Reading a nanobody interface one substitution at a time

The target is a DUF302 domain-containing protein from Bacillota, and the sequence used here may be only one domain of it.

Target sequence: MFDYTVTSQKSFQEAIDSLKEALISIKFGVLWELDVPGKLQEKGVQYKRNFRILEVCNPQKAKEALEADIRVGYFLPCKIVVYVKDDITQIGTIRPTTMIQMFNNTALHSFAHEVEQELIKAIDMAK

The site lies mostly on helices. One stretch contributes Glu14, Asp17, Ser18, Lys20, Glu21, Ala22, Ile24, Ser25 and Ile26, and another contributes Glu118, Lys121 and Met125. Lys10, Lys27 and Lys127 sit in loops at the edges. The surface therefore mixes acids, lysines, small polar groups and a few greasy patches.

The binder is a nanobody, numbered sequentially along its chain.

Starting nanobody: QVQLQESGGGLVQPGGSLRLSCAASGTSISSKIMGWYRQAPGKERELVASILDDDRTGYAESVEGRFTISRDNVKNTLYLQMNSLKPEDTAMYYCRDSEYDSWGQGTQVTVSS

In silico complex, binder last:
């Protein structure tokens, strides 16, 4: 399964707040975030769904991954999305274990599993 | 009813220290996510520190190494120890209970020479 996505009874912003609390405690910094409807409207494109993209990074893990295979940079940093669908908040990420399947490099497999478990824990704590 | 009350703010010179407290009632702070936030005038509220249900802690890059979040489950109180304070740390500081999305009233920290 390419993603891990959960529903939350929290509001859109409450879920984002809780997610950020969980992420910094597992040493994943939020490098960048995008308010999708705000950015699209700035560019003249109407889009009204609450949708936030967070790019998150554990610097030590990122360094180790890039040293194992520089092409991992095509997928870094990890992304977590928060959006509202049918009035229900969703929190999700693509699974690192799915992303590394494109590489024939076994050193990445256990590393991807470790990162995936940490992201899943953060998402589960936030929901 | 969950209630959070921050205290310990004040005026301090650069390089000084303060310890903020967040006393909780109507909920236990043990074994769940708690957080400290701050908001300076004209700025968005930002996460400063968090503590997880298993007591792992995390910090915003701007405060890492200077601030320490902790909790005392007996006193049901969350703390933020702030050392080596800088003028840019000036803000209203809030605690948050992630389970109920509850916030305190805030305590002002002012760092000025």
């Amino acid at each position: 399964m390419f993603d891990y996505t959960v529903t939350s009874q929290k509001s859109f912003q409450e879920a984002i707040d809780s997610l950020k609390e969980a992420l910094i405690s597992i040493k994943f910094g939020v490098l960048w975030e995008l308010d999708v409807p705000g950015k699209l409207q700035e560019k003249g494109v109407q889009y009204k769904r609450n949708f936030r993209i967070l790019e998150v990074c554990n610097p030590q893990k990122a360094k180790e991954a890039l040293e194992a295979d520089i092409r991992v940079g095509y997928f870094l940093p990890c992304k977590i999305v928060v959006y509202v669908k049918d009035d229900i908040t969703q929190i999700g990420t693509i699974r690192p274990t799915t992303m590394i399947q494109m590489f024939n490099n076994t050193a990445l497999h256990s590393f991807a599993h470790e990162v995936e478990q940490e992201l899943i824990k953060a998402i589960d704590m936030a929901k | 009813q969950v209630q959070l009350q921050e205290s310990g703010g004040g005026l301090v010179q650069p390089g000084g220290s303060l310890r903020l407290s967040c006393a909780a009632s109507g909920t236990s702070i043990s074994s769940k996510i708690m957080g400290w936030y701050r908001q300076a005038p004209g700025k968005e509220r930002e996460l400063v520190a968090s503590i997880l249900d298993d007591d792992r802690t995390g910090y915003a890059e701007s405060v890492e190494g200077r601030f320490t979040i902790s909790r005392d489950n007996v006193k049901n109180t969350l703390y933020l120890q702030m050392n080596s304070l800088k003028p840019e740390d000036t803000a209203m500081y809030y605690c948050r209970d992630s389970e109920y999305d509850s916030w305190g009233q805030g305590t002002q920290v002012t760092v000025s020479s």

Its three binding loops, CDR1, CDR2 and CDR3, all reach the target, helped by framework residues Tyr37 and Leu47. Every structure and every effect on binding here comes from a structure prediction model's assessment of the interface; nothing is measured. Each candidate is compared with the parent, the best design so far. Try to guess each answer before reading it.

What happens when CDR1 Ile33 to Phe is combined with CDR2 Tyr59 to Phe? In the parent, Ile33 packs against target Glu21, Ala22 and Met125, while Tyr59 only grazes target Ile24.

Prediction: the pair is predicted to strengthen binding by a large margin, and the candidate becomes the parent. Phe33 keeps its neighbors and adds target Ser18; Phe59 still only grazes Ile24. Elsewhere, Gly58 and Ser98 gain hydrogen bonds, while Asp54 loses its salt bridge with target Lys121. A likely reason is the broader greasy surface of Phe33, though the pair is not separated here.

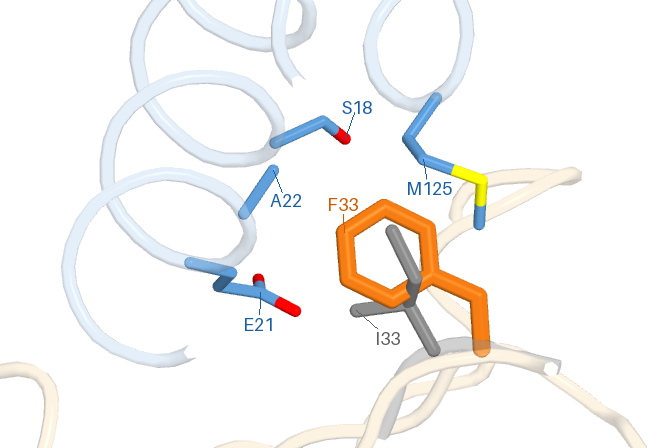
Ile33 to Phe beside target Ser18, Glu21, Ala22 and Met125, with the old side chain gray, the new one orange and the target's residues blue. Here and below, any dashes link polar atoms that lie close in one sampled model; the text follows the consensus of the predictions, so the two can differ.

Does one extra methyl group matter at CDR1 position 35? The substitution is Gly35 to Ala, and Gly35 has only a marginal contact with target Glu21.

Prediction: the predicted effect is positive, and the candidate becomes the parent. Ala35 now packs against target Glu21. The small side chain probably fills space that glycine leaves empty.

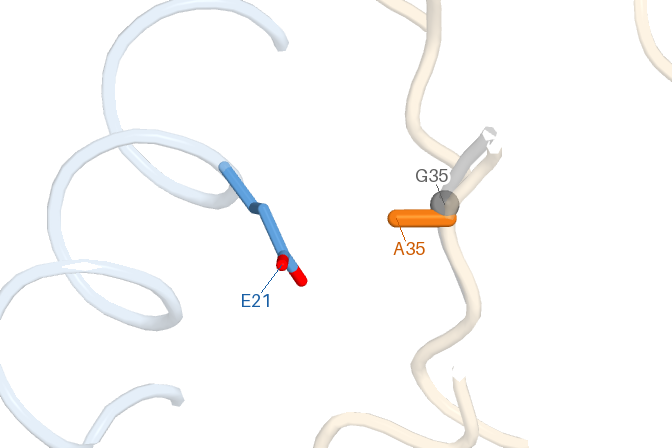
Gly35 to Ala beside target Glu21.

Can a greasy residue replace a polar one in CDR2? The substitution is Ser50 to Ile. The Ser50 side chain hydrogen-bonds to the backbone of target Glu21 and to target Ser25, and its own backbone also bonds to Ser25.

Prediction: this substitution is expected to hurt badly, and the parent stays. The model finds no reliable placement for the candidate, so there are no new contacts to read. Isoleucine's side chain cannot form hydrogen bonds, which probably explains much of the loss.

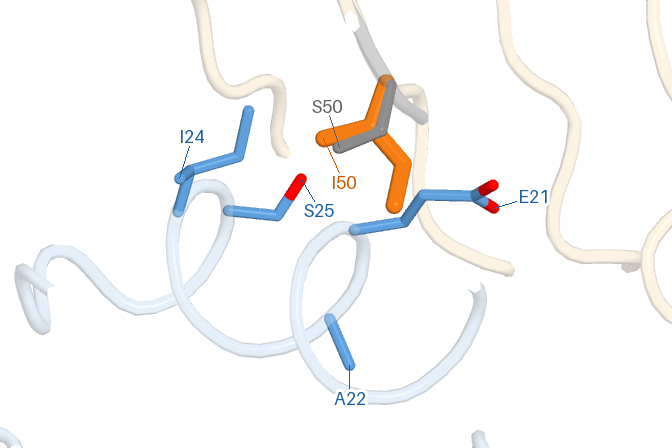
Ser50 to Ile, laid onto the parent's pose, near target Glu21, Ala22, Ile24 and Ser25.

What if Leu52 to Thr in CDR2 is paired with Asp101 to Tyr in CDR3? Leu52 packs against target Ala22, Ser25 and Met125. Asp101 packs against target Glu14, despite their matching negative charges.

Prediction: together they are predicted to weaken binding, and the parent stays. Thr52 retains only Met125, while Tyr101 still packs against Glu14. Asp54 regains its salt bridge with target Lys121, but Ser50 loses its hydrogen bonds to target Ser25. Threonine's smaller greasy surface may be the main cost, although Tyr101 cannot be cleared.

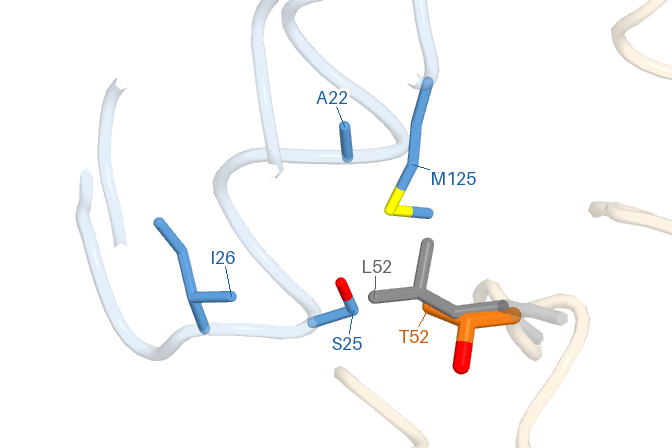
Leu52 to Thr near target Ala22, Ser25, Ile26 and Met125.

Does CDR2 position 59 care about a hydroxyl group? The substitution is Phe59 to Tyr, restoring the starting residue. Phe59 only grazes target Ile24.

Prediction: essentially no change is expected, and the parent stays. Tyr59 grazes Ile24 in the same way. With so little contact, the hydroxyl probably has nothing to gain or lose. This also suggests that Phe33, not Phe59, drove the first candidate's predicted gain.

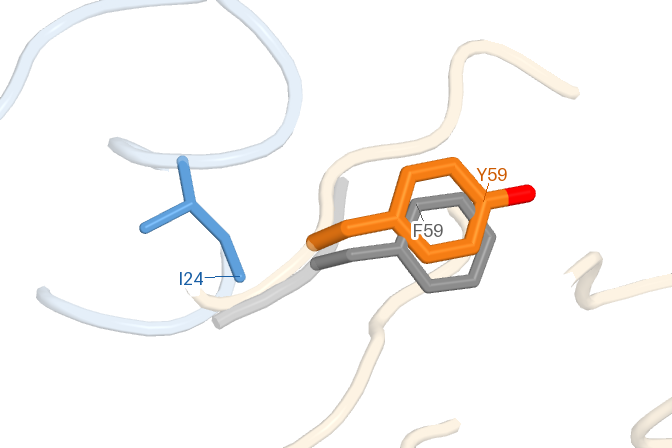
Phe59 to Tyr near target Ile24.

Could a large aromatic ring serve at CDR2 position 52? The substitution is Leu52 to Tyr, replacing a side chain that packs against target Ala22, Ser25 and Met125.

Prediction: the predicted effect is strongly negative, and the parent stays. The interface is no longer modelled with confidence, so Tyr52 has no contacts to report. Tyrosine is bulkier and more polar than leucine, and probably suits this close-packed spot poorly.

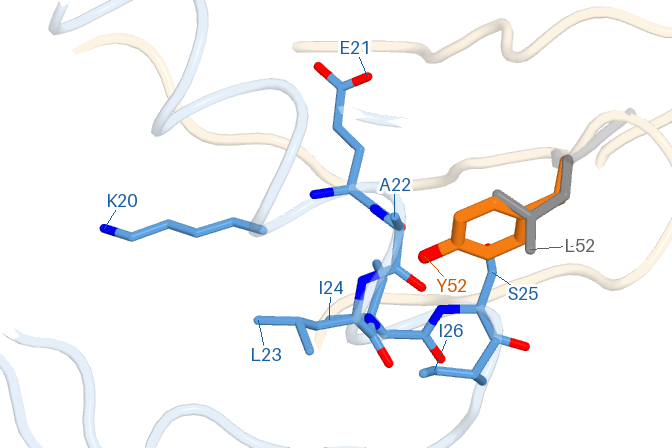
Leu52 to Tyr, laid onto the parent's pose, near target Lys20, Glu21, Ala22, Leu23, Ile24, Ser25 and Ile26.

What happens when two polar CDR3 residues change together, Arg96 to Ile and Ser98 to Pro? Arg96 forms a salt bridge with target Glu21 and a hydrogen bond to target Ser18. Ser98 hydrogen-bonds to Glu21, and its backbone bonds to Ser18.

Prediction: the pair is predicted to diminish binding severely, and the parent stays. No trustworthy arrangement emerges. Isoleucine has no charge to offer Glu21, a plausible cause, but the two substitutions are not separated.

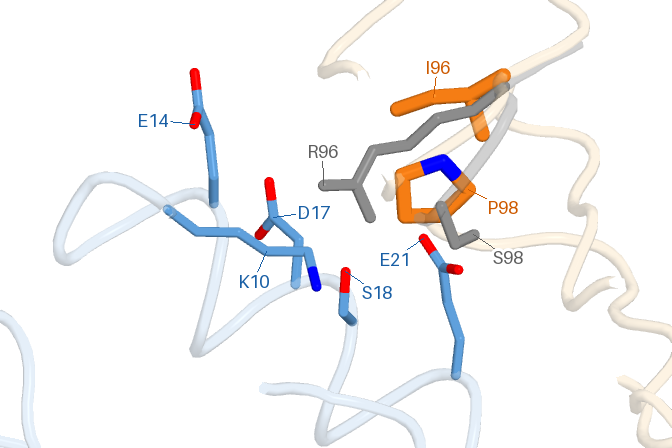
Arg96 to Ile and Ser98 to Pro, laid onto the parent's pose, near target Lys10, Glu14, Asp17, Ser18 and Glu21.

Can CDR2 Arg56 to Phe work alongside CDR3 Asp101 to Gln? Arg56 forms a salt bridge with target Glu118, though it also sits near the like-charged Lys121. Asp101 packs against target Glu14, with the same clash of charge.

Prediction: binding is predicted to weaken greatly, and the parent stays. The new side chains cannot be placed with any certainty. Phenylalanine cannot replace the salt bridge to Glu118, which may be the heavier loss, but the pairing leaves this open.

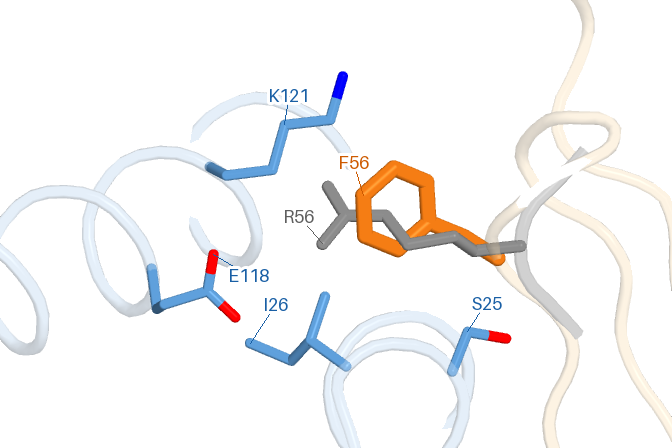
Arg56 to Phe, laid onto the parent's pose, near target Ser25, Ile26, Glu118 and Lys121.

What if CDR3 sheds two acids at once, through Glu99 to Lys and Asp101 to Gly? Glu99 has only a slight contact with target Lys10. Asp101 packs against target Glu14, acid facing acid.

Prediction: the two together are expected to help, and the candidate becomes the parent. The backbone of Lys99 hydrogen-bonds to target Lys10, Gly101 makes no lasting contact, and Ser50 now also packs against target Ile24. Removing the repulsion between Asp101 and Glu14 is a likely contributor, but the credit cannot be divided.

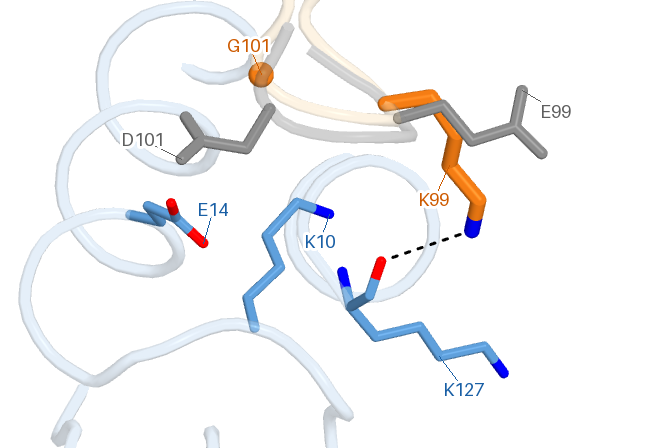
Glu99 to Lys and Asp101 to Gly near target Glu14, Lys10 and Lys127.

Does the new parent change the answer for Leu52 to Tyr? Leu52 still packs against target Ala22, Ser25 and Met125, while CDR3 now carries Lys99 and Gly101.

Prediction: once more, the substitution is predicted to weaken binding by a large margin, and the parent stays. The model again loses its grip on the interface. The altered CDR3 does not rescue Tyr52, so the mismatch in size and polarity probably lies at position 52 itself.

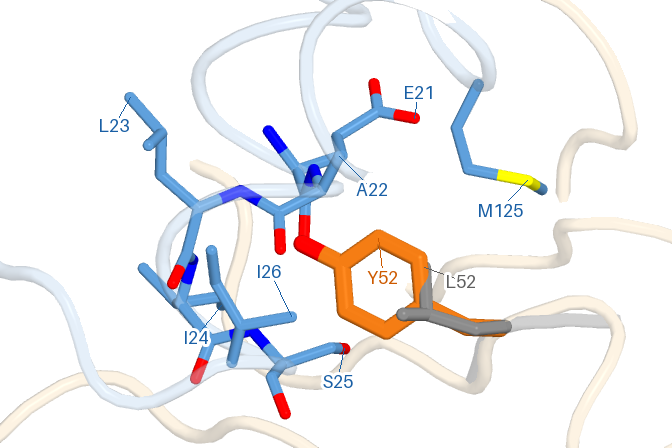
Leu52 to Tyr, laid onto the parent's pose, near target Glu21, Ala22, Leu23, Ile24, Ser25, Ile26 and Met125.

Are close chemical relatives acceptable at two contact positions? The pair is Phe33 to Tyr in CDR1 and Arg96 to Lys in CDR3. Phe33 packs against target Ser18, Glu21, Ala22 and Met125; Arg96 forms a salt bridge with target Glu21.

Prediction: the candidate is expected to perform about as well as the parent, which stays. Tyr33 keeps the packing, and its side chain adds hydrogen bonds to the backbone of Ser18 and Ala22. Lys96 pairs with both Glu14 and Glu21, and Asp54 regains its salt bridge with target Lys121. Conserving the aromatic ring and the positive charge probably explains the tolerance.

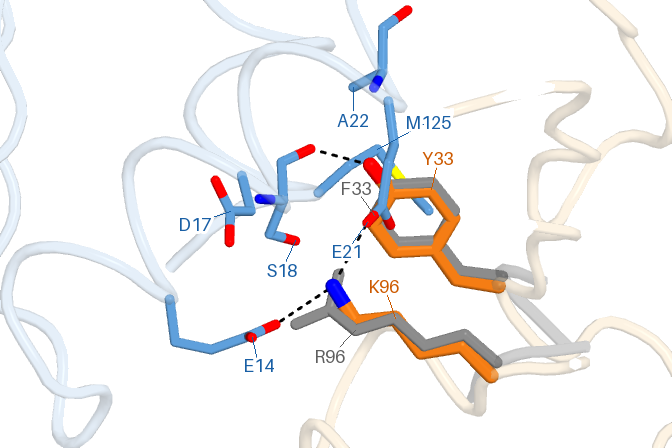
Phe33 to Tyr and Arg96 to Lys near target Glu14, Asp17, Ser18, Glu21, Ala22 and Met125.

What do longer side chains do in Gly58 to Met (CDR2) with Ser98 to Lys (CDR3)? The Gly58 backbone hydrogen-bonds to target Ser25. Ser98 bonds to target Glu21, and its backbone to target Ser18.

Prediction: the predicted effect is strongly negative, and the parent stays. Neither new residue gets a dependable position. Methionine's added bulk at a glycine site may interfere, but Lys98 could share the blame.

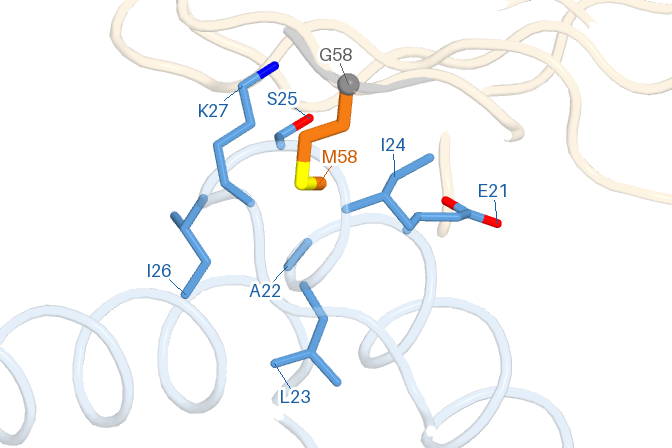
Gly58 to Met, laid onto the parent's pose, near target Glu21, Ala22, Leu23, Ile24, Ser25, Ile26 and Lys27.

How does reversing a charge in CDR2 fare, with Asp53 to Arg beside CDR3 Lys99 to Met? Asp53 forms a salt bridge with target Lys121 and packs against target Met125. Lys99 hydrogen-bonds to target Lys10 through its backbone.

Prediction: this pair is expected to hurt a great deal, and the parent stays. The modelled interface becomes too uncertain to interpret. Arg53 would bring positive charge toward Lys121, a probable problem, though Met99 is not ruled out.

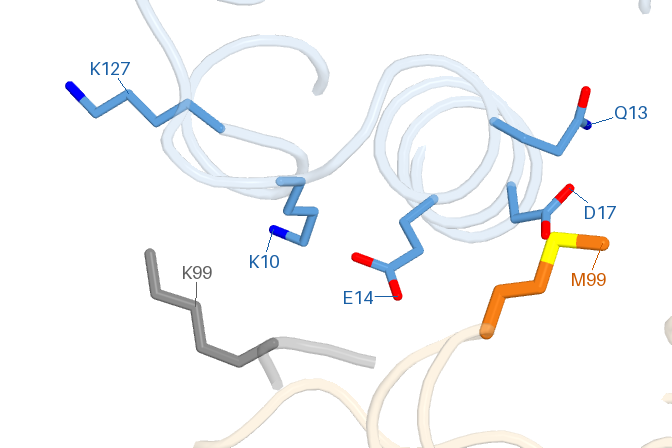
Lys99 to Met, laid onto the parent's pose, near target Lys10, Gln13, Glu14, Asp17 and Lys127.

Phe33 to Tyr returns, now with CDR2 Thr57 to Glu: what follows? Phe33 packs against target Ser18, Glu21, Ala22 and Met125. The Thr57 backbone hydrogen-bonds to target Lys27.

Prediction: binding is predicted to drop sharply, and the parent stays. Yet the Glu57 backbone keeps its bond to Lys27, and Tyr33 loses only Ala22 while bonding to the Ser18 backbone. These contacts do not explain so large a fall. Tyr33 was tolerated beside Lys96, so suspicion leans toward Glu57.

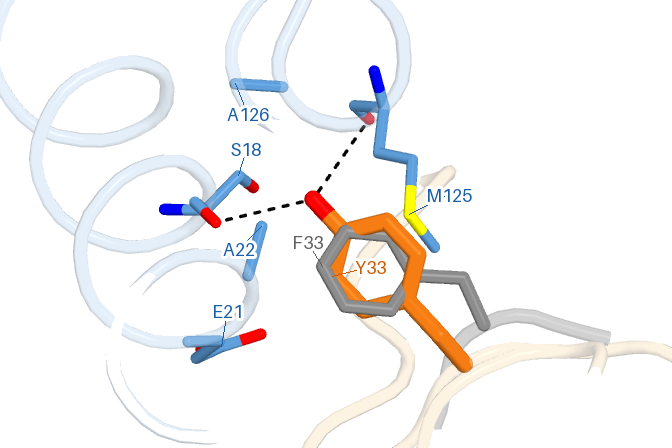
Phe33 to Tyr near target Ser18, Glu21, Ala22, Met125 and Ala126.

Can an aromatic ring stand in for CDR3 Arg96? The single substitution is Arg96 to Phe, and Arg96 forms a salt bridge with target Glu21.

Prediction: on its own, this substitution is predicted to diminish binding severely, and the parent stays. The model offers no firm pose for Phe96. The likely reason is charge: phenylalanine cannot pair with acidic Glu21.

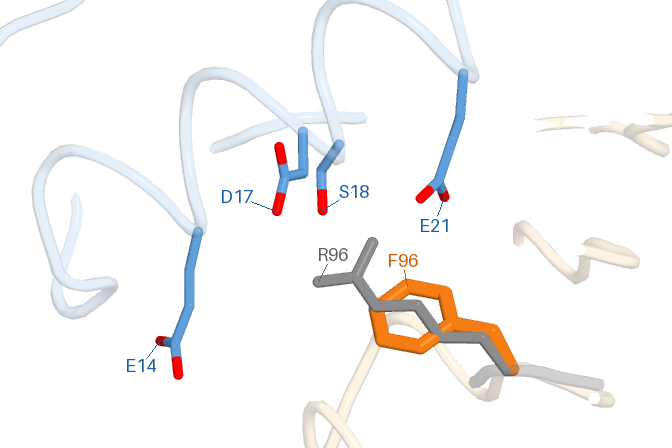
Arg96 to Phe, laid onto the parent's pose, near target Glu14, Asp17, Ser18 and Glu21.

What happens when neighbors in CDR2 change together, Ile51 to Phe and Leu52 to Lys? Ile51 only brushes target Ser25, whereas Leu52 packs against target Ala22, Ser25 and Met125.

Prediction: the predicted effect is negative and large, and the parent stays. No settled contacts can be assigned to either residue. Putting a charged lysine where leucine makes greasy contacts is probably costly, but Phe51's share is unknown.

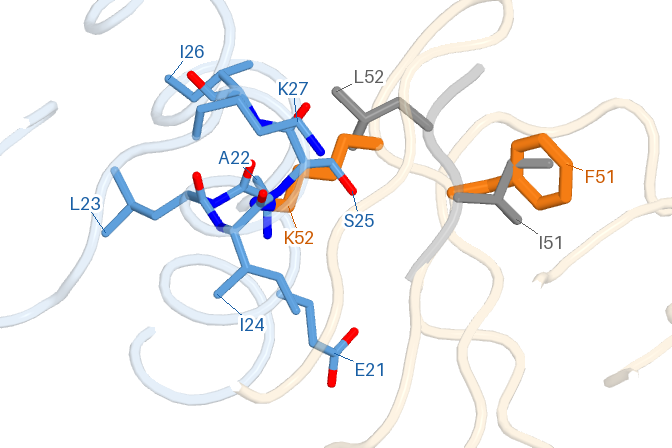
Ile51 to Phe and Leu52 to Lys, laid onto the parent's pose, near target Glu21, Ala22, Leu23, Ile24, Ser25, Ile26 and Lys27.

Does swapping one positive residue for another matter in CDR1, at Lys32 to Arg? Lys32 has no lasting contact with the target.

Prediction: binding is expected to stay about level, and so does the parent. Arg32 makes no lasting contact either. The charge is unchanged and the position lies outside the contact area, so a neutral result is unsurprising.

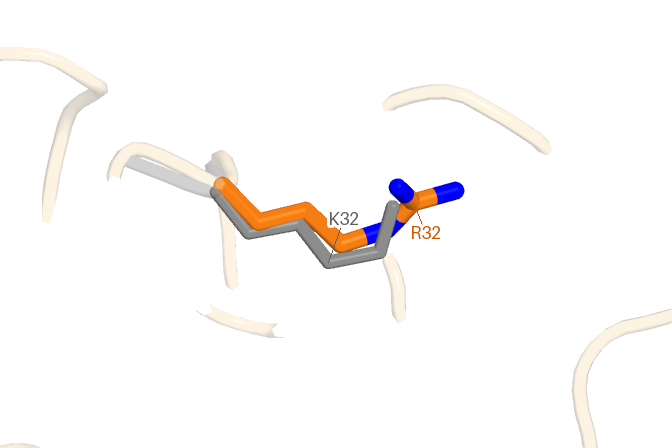
Lys32 to Arg, with no target residue close enough to be drawn.

Can a polar but uncharged residue replace Arg96? Here Arg96 to Asn in CDR3 is paired with Ile51 to Val in CDR2. Arg96 forms a salt bridge with target Glu21; Ile51 only brushes target Ser25.

Prediction: the pair is predicted to weaken binding severely, and the parent stays. Confidence in the pose disappears. Asparagine carries no positive charge for Glu21, the probable main cause, since Ile51 to Val is a mild change at a marginal contact.

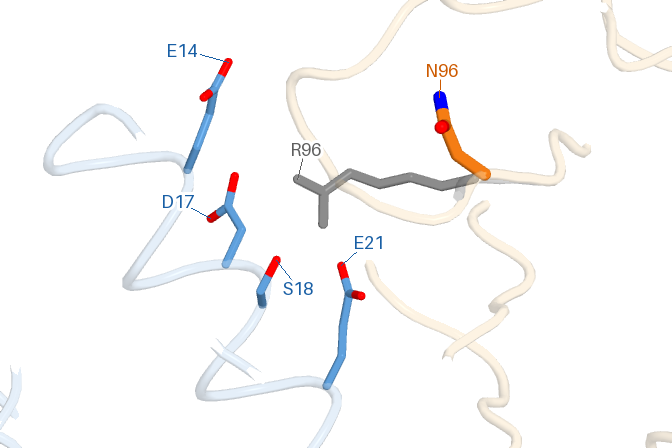
Arg96 to Asn, laid onto the parent's pose, near target Glu14, Asp17, Ser18 and Glu21.

What if Asp53 to Thr and Gly58 to Met are combined in CDR2? Asp53 forms a salt bridge with target Lys121 and packs against target Met125. The Gly58 backbone hydrogen-bonds to target Ser25.

Prediction: a large loss of binding is expected, and the parent stays. The model cannot place the altered loop securely. Threonine lacks the negative charge that pairs with Lys121, and Met58 adds bulk; either or both may be responsible.

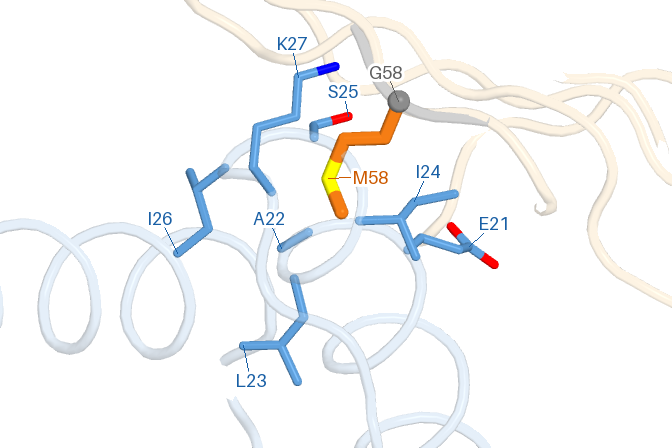
Gly58 to Met, laid onto the parent's pose, near target Glu21, Ala22, Leu23, Ile24, Ser25, Ile26 and Lys27.

The best design overall is therefore the parent set by Glu99 to Lys with Asp101 to Gly. It also carries Phe33, Ala35 and Phe59, and is predicted to bind far better than the starting nanobody.

Final nanobody: QVQLQESGGGLVQPGGSLRLSCAASGTSISSKFMAWYRQAPGKERELVASILDDDRTGFAESVEGRFTISRDNVKNTLYLQMNSLKPEDTAMYYCRDSKYGSWGQGTQVTVSS

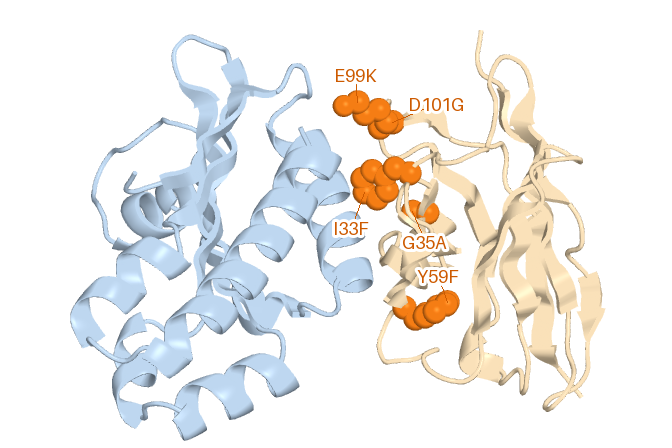
The whole final complex, with the target pale blue, the binder pale orange and the side chains that differ from the start shown as orange spheres.

What does this target want from a binder? The predictions favor an aromatic residue at position 33, lying over target Ser18, Glu21, Ala22 and Met125. Phenylalanine is the safest choice; tyrosine holds up in one pairing and not in another. Position 35 favors alanine over glycine, and nothing larger has been tried.

Position 50 favors serine, whose hydrogen bonds to target Glu21 and Ser25 isoleucine cannot make. Position 52 favors leucine: tyrosine fails twice on its own, and threonine and lysine do poorly in pairs. Position 96 favors positive charge facing target Glu21. Arginine serves well and lysine appears tolerated, while phenylalanine fails alone and isoleucine and asparagine fail in pairs.

Other lessons are less certain because the substitutions came together. Keeping Asp53 near target Lys121, Arg56 near target Glu118, Gly58 beside target Ser25 and Ser98 near target Ser18 and Glu21 looks prudent. Thr57 also seems best left alone, for reasons the contacts do not reveal. Lys99 with Gly101 is favored as a pair, consistent with avoiding an acid near target Glu14. Position 51 remains unresolved, since its partners may account for both losses.

Positions 32 and 59 allow some freedom, at least between lysine and arginine and between phenylalanine and tyrosine. Overall, the predictions favor matching the charges of the target's acids and lysines, keeping the greasy contacts snug, and avoiding bulk or lost polarity where CDR2 runs close to the helix.